# Mutating a minibinder against a bacterial Ig-like domain

A tryptophan stands out on one strand of this target, its broad indole ring followed in sequence by a run of small alanine, glycine and serine residues. The target is a bacterial Ig-like domain-containing protein from the candidate phyla, possibly a single domain of it, and the binder was a helical minibinder of 70 residues. All structures here were computed, and every effect was judged from a predicted interface rather than measured.

Target sequence: MRFLSTARPAEPVRAWPRLPALRVTLETGDPATDAALGVVSIRVGVAGGRAPMRLYLYVNGDLAEAWTDSEGSFDLSLDEYGPGRHAVTARAVDALGRWAGASLIVACFAETSERE

Starting binder: QRKLNFKIDPEMAKISKKKALKLIRKMVKEAGVEDELEEVIEQFEEAEEGQDPYAFLIMMRDRINEILNQ

Predicted structure:
Amino acid sequence: MRFLSTARPAEPVRAWPRLPALRVTLETGDPATDAALGVVSIRVGVAGGRAPMRLYLYVNGDLAEAWTDSEGSFDLSLDEYGPGRHAVTARAVDALGRWAGASLIVACFAETSERE
Amino acid sequence: QRKLNFKIDPEMAKISKKKALKLIRKMVKEAGVEDELEEVIEQFEEAEEGQDPYAFLIMMRDRINEILNQ
């Protein structure tokens, strides 16, 4: 931001973002390869922020995996989660405690349901 | 028990920031953890970028449950 206030608040000041914060990316892998293996492969990345990073992946609101890195991967097993729509959410936290997140919906199909 | 029951629904993934904030503030008030989470909520409220409202709603539910089970 282009200017700063010289006033000093009387109470603890919660830091406001002054620069672009973390950006989380959440991608799925090759559908054909994934279908053959019975999974949906998911890649998580974070850009920006201050290392070390912590990354978290949730499926349908439940924590599924965590990493201490700027990227991670996770295989969403159809045997474990079943067919249907699943909400996949990633969250990142940097060394300064700044947060970012992203989500997507993964449609998982049973082998026999693809014919219709 | 103390775990919030939040239904995961693809239609919820379209939740607006304004609605997500209302739900989050209701959840933290109901759980009695406003003080613990006020700073994070305010940061989300003021941020314009990189903040998926659905992702934040999920994260806050988990943070609340985490606090309640400590």

Each design was made from the best design so far and compared with it. Mutations always refer to the binder.

## E39Y

E39, in helix 2, had no assignable contacts, because the starting binder could not be placed reliably on the target. Exchanging this acid for an aromatic ring was predicted to be neutral. The placement stayed uncertain, and the mutation was dropped.

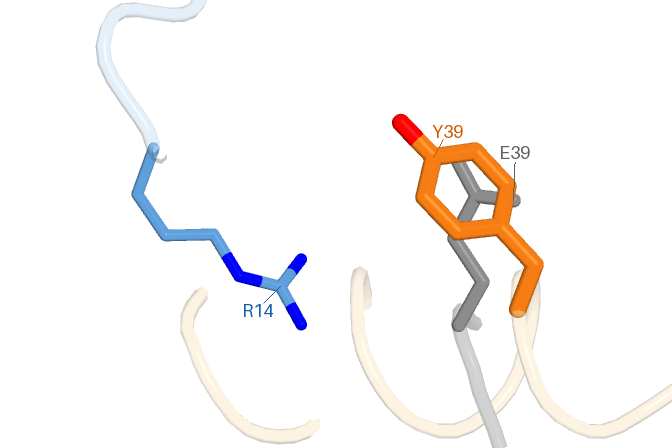
E39Y near target R14, with the old side chain gray, the new one orange and target residues blue, as in all the close-ups. These views use one predicted model apiece and draw its polar contacts as dashes; the text follows the consensus of the predictions, so the two can differ.

## D52S and R63Q

This design removed charges from loop residue D52 and from R63 in helix 3, neither of which had a known partner. It came out behind in the prediction. Without a dependable pose, no contact could explain why.

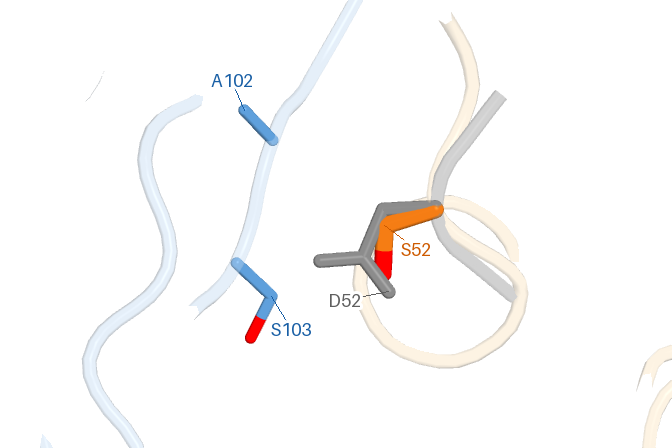
D52S with target A102 and S103, the old binder overlaid on the new pose.

## E46Q and I58E

E46 in helix 2 became an amide, and I58 in helix 3 an acid; their original contacts were undefined. The predicted effect was negative, and the pose remained unresolved. Losing a hydrophobic side chain may have mattered, but the mutations were not separated.

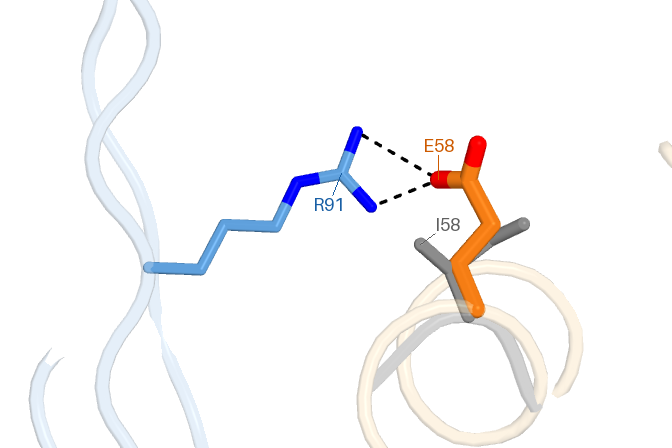
I58E with target R91, the old binder overlaid on the new pose.

## A55E and F56Y

These nonpolar neighbours in helix 3, still without established contacts, gained a carboxylate and a hydroxyl respectively. The pair was predicted to be deleterious. No trustworthy complex emerged, though polar groups are generally costly to bury without partners.

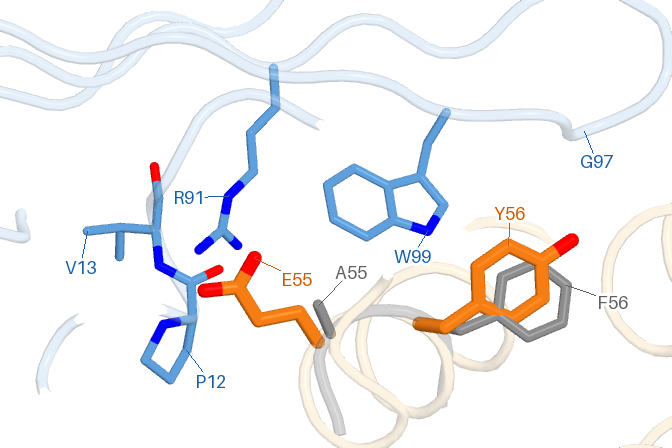
A55E and F56Y with target P12, V13, R91, G97 and W99, the old binder overlaid on the new pose.

## F56P and D62Q

Binder F56 and D62, both in helix 3 and without defined partners, became proline and glutamine. The design came out behind in the prediction, again with no settled pose. Proline lacks a backbone NH and may have disturbed the helix.

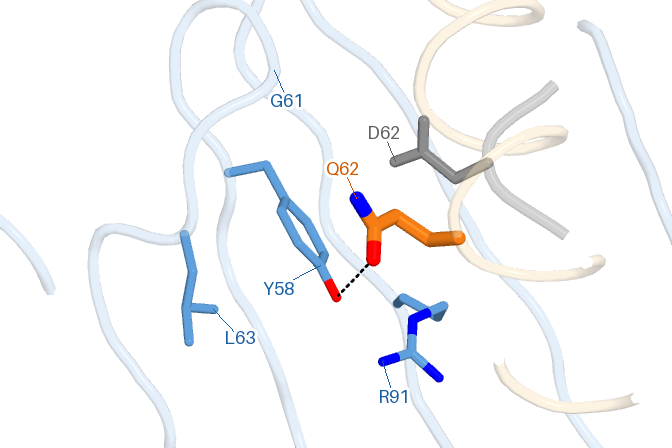
Binder D62Q with target Y58, G61, L63 and R91.

## E49N

E49, in the loop between helices 2 and 3, had no identifiable contact. A shorter, uncharged asparagine was predicted to be tolerated, with essentially no change. The binder still had no clear placement, so E49 was retained.

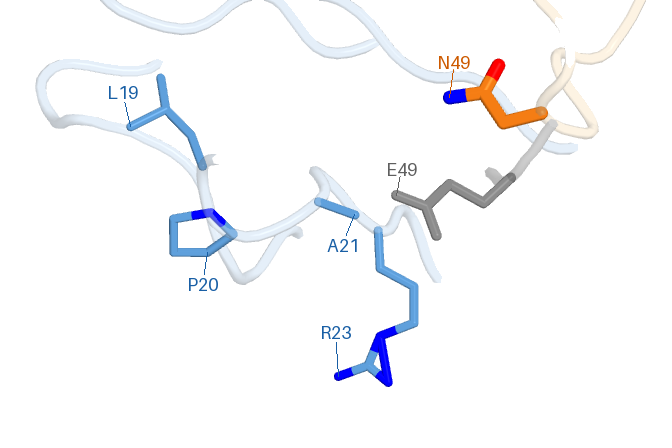
E49N with target L19, P20, A21 and R23.

## D52T and R63Y

Loop residue D52 and helix 3 residue R63, their contacts still unknown, now became threonine and tyrosine. The predicted effect was negative, and the pose stayed doubtful. Both designs at these positions removed the same charges, so either loss could have been responsible.

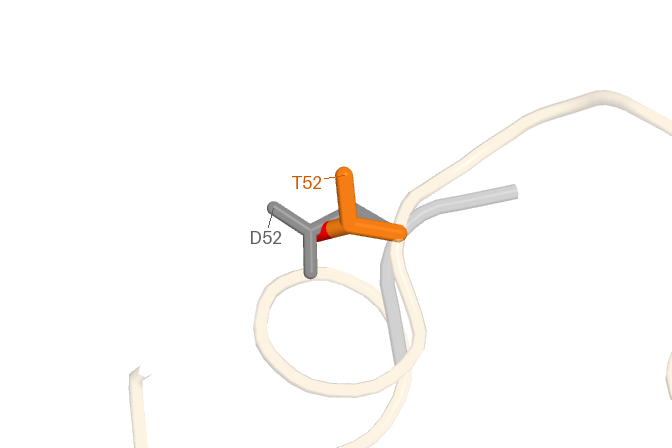
D52T, the old binder overlaid on the new pose, with no target residue close enough to draw.

## E49D and Q51K

In the loop before helix 3, E49 was shortened and Q51 gained a positive charge; neither had a known partner. This design came out ahead in the prediction, and a credible pose appeared. Binder K51 hydrogen-bonded to the backbone of target W99 and packed against that residue, while D49 made no consistent contact.

Lysine plausibly suited the spot because its long hydrocarbon stem can lie against a ring while its tip stays polar. A contribution from D49 could not be excluded, and both mutations were carried forward.

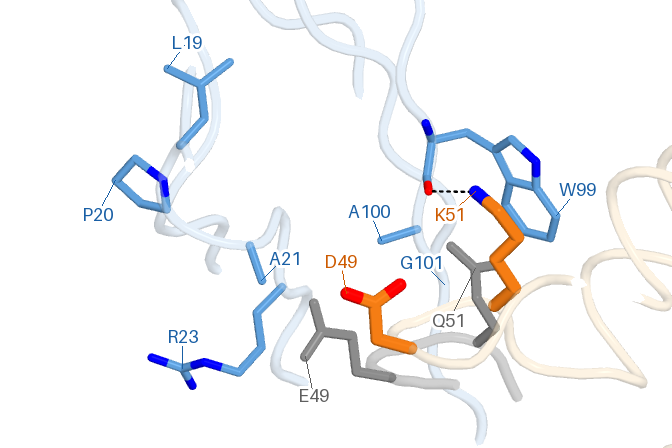
Q51K and E49D with target L19, P20, A21, R23, W99, A100 and G101.

## R61W

Binder R61, in helix 3, hydrogen-bonded to the backbone of G61 in a target loop. Tryptophan in its place was predicted to be damaging, and the pose became unreliable. A rigid indole probably could not reproduce the reach and hydrogen-bonding geometry of arginine.

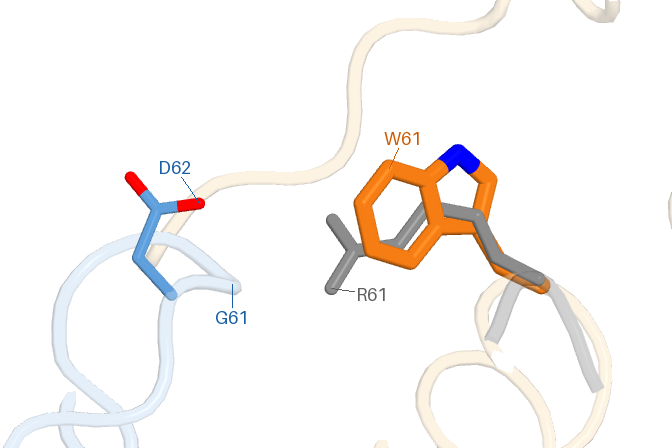
Binder R61W with target G61 and D62, the variant overlaid on the earlier pose.

## Q43E

Q43, in helix 2, had no persistent contact with the target. The predicted effect of making it glutamate was strongly positive, and the mutation was kept. E43 made no lasting contact either, so contacts did not explain the gain. The added charge might have acted on the binder's own fold or through longer-range electrostatics.

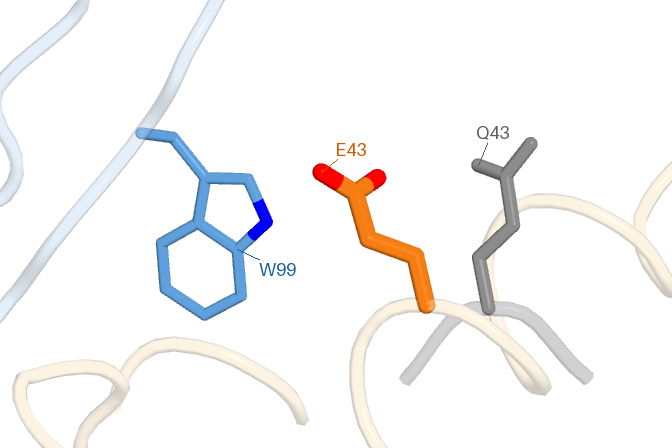
Q43E with target W99.

## G50D and Y54H

Binder loop residue G50 formed a backbone-to-backbone hydrogen bond with target G101, and Y54 in helix 3 packed against target A87, T89 and S103. Mutating both was predicted to be severely deleterious. D50 had no stable target contact, and H54 hydrogen-bonded to T89 in place of the earlier packing.

Glycine may have allowed a backbone shape that aspartate disfavored, and the smaller histidine may have covered the strands less well. Their shares of the loss were unknown.

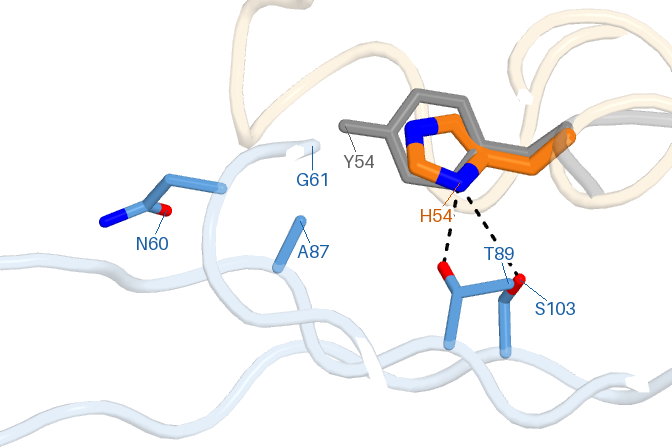
Y54H with target N60, G61, A87, T89 and S103.

## D9S and A13V

In the binder's N-terminal loop, D9 had no regular partner and A13 packed against target I105. Together the mutations were predicted to be beneficial, and both were kept. V13 touched target A87 as well as I105, S9 made no steady contact, and binder K14 lost its packing against I105. Valine's extra methyl groups probably filled this nonpolar patch better, although A13V was not tested alone.

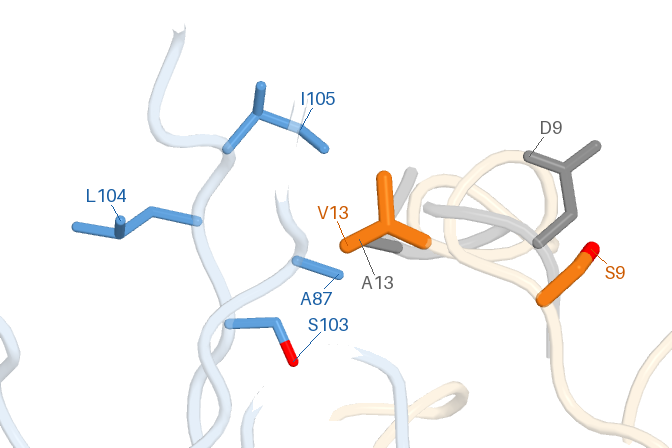
A13V and D9S with target A87, S103, L104 and I105.

## Y54F and D62N

In helix 3, binder Y54 rested on target A87, and binder D62 only grazed target Y58. Removing the hydroxyl from one and the charge from the other put the design far behind in the prediction. The complex lost its well-defined pose. Either group may have mattered more than these modest contacts suggested.

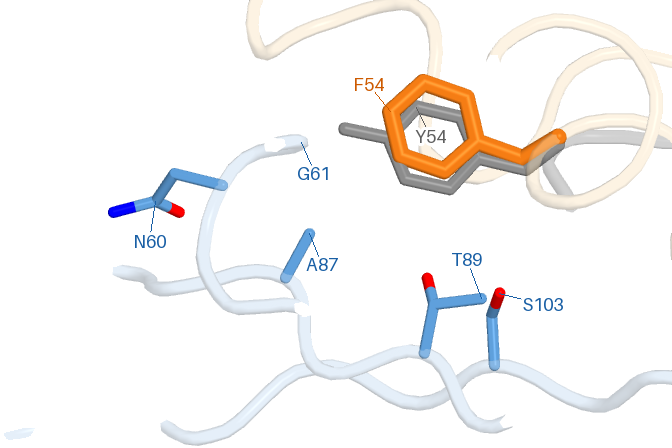
Y54F with target N60, G61, A87, T89 and S103, the variant overlaid on the earlier pose.

## D49Q and K51I

Binder loop residue D49 had no consistent partner, whereas K51 packed against target W99 and hydrogen-bonded to its backbone. The double mutation was predicted to be highly damaging, leaving no reliable pose. Isoleucine is hydrophobic, but it is shorter than lysine and has no polar tip, which may explain the loss. Removing the charge at 49 could also have contributed.

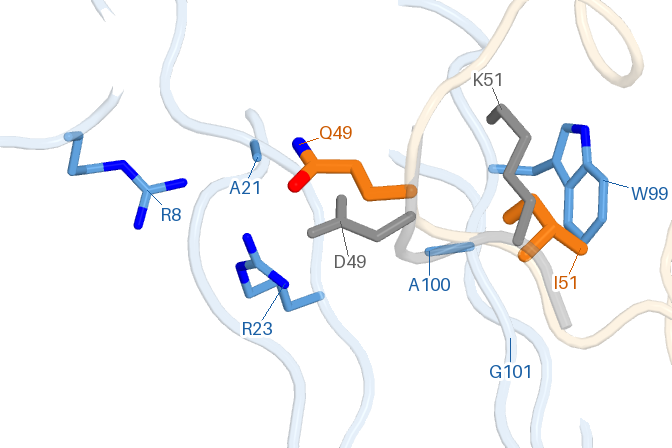
K51I and D49Q with target R8, A21, R23, W99, A100 and G101, the variant overlaid on the earlier pose.

## K14G, I24V and V28A

This design shrank loop residue K14 and helix 1 residues I24 and V28, none of which was then in steady contact with the target. The combination was predicted to be advantageous and was kept. The new residues also stayed off the target, but binder P10 gained packing against target A87, and binder D52 lost packing against target G101. The binder may have settled a little differently, with no single mutation identifiable as the cause.

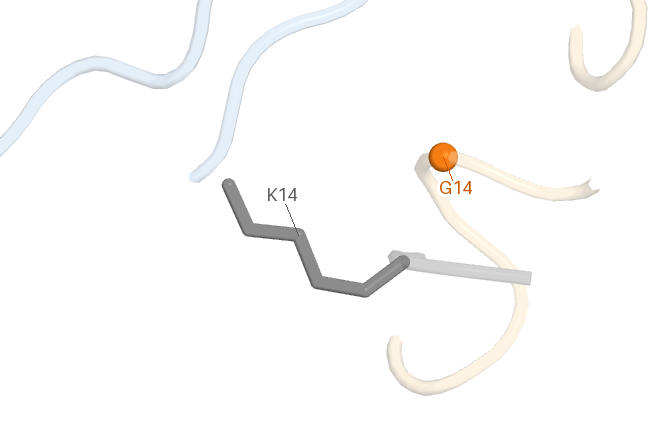
K14G, with no target residue close enough to draw.

## Y54S and R61Y

In helix 3, binder Y54 lay against target A87, and R61 hydrogen-bonded to the backbone of target G61. The predicted effect of replacing both was strongly negative, and the binder could no longer be placed with confidence. Serine lacked the ring needed for the old packing, and tyrosine, like tryptophan earlier, was probably a poor substitute for arginine.

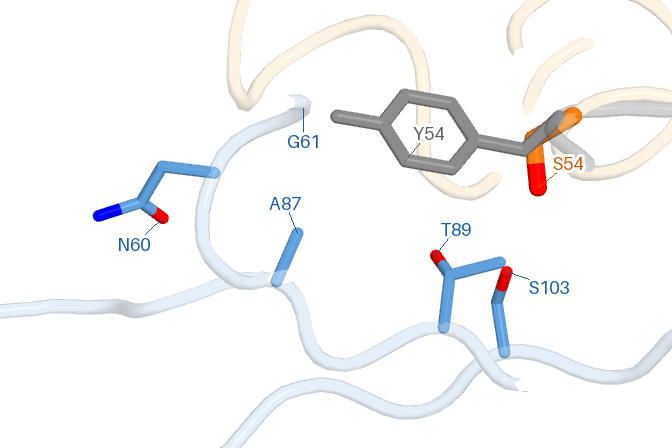
Y54S with target N60, G61, A87, T89 and S103, the variant overlaid on the earlier pose.

## The final design

The best design overall carried D9S, A13V, K14G, I24V, V28A, Q43E, E49D and Q51K. It came out far ahead of the start in the prediction, with a confidently modelled interface.

Final binder: QRKLNFKISPEMVGISKKKALKLVRKMAKEAGVEDELEEVIEEFEEAEDGKDPYAFLIMMRDRINEILNQ

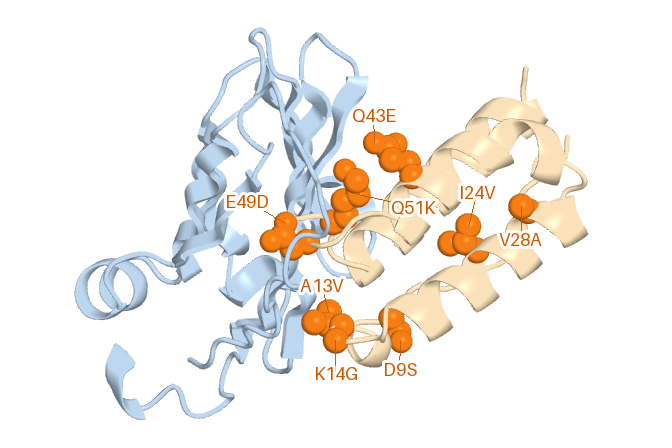
The final complex, with the target pale blue, the binder pale orange and side chains that differ from the start as orange spheres.

## What this target wants from a binder

The predictions favored surrounding target W99 with aromatic and long side chains: binder F44, F56, K51 and M59, the last also touching target R91. Lysine at 51 offered both packing and a hydrogen bond to the target backbone.

Beside the tryptophan, the modelled interface relied on close backbone approach. Binder G50 and D52 both made backbone hydrogen bonds with target G101, and the small A55 packed against it. D52 also packed on target A102 and hydrogen-bonded to S103.

Further across the sheet, the predictions favored nonpolar cover: binder P10, V13 and the Y54 ring on target A87, V13 on I105, and I58 on target Y58, G61 and T89. Arginine at binder position 61 was preferred for reaching the target's loop backbone. Glutamate was strongly favored at 43, despite having no steady partner.

The clearest thing to avoid was tryptophan in place of R61. Designs replacing G50, K51, D52, Y54, A55, F56, I58, D62 or R63 of the final binder's sequence also fell behind in the prediction, but always as paired mutations, so those warnings are less specific.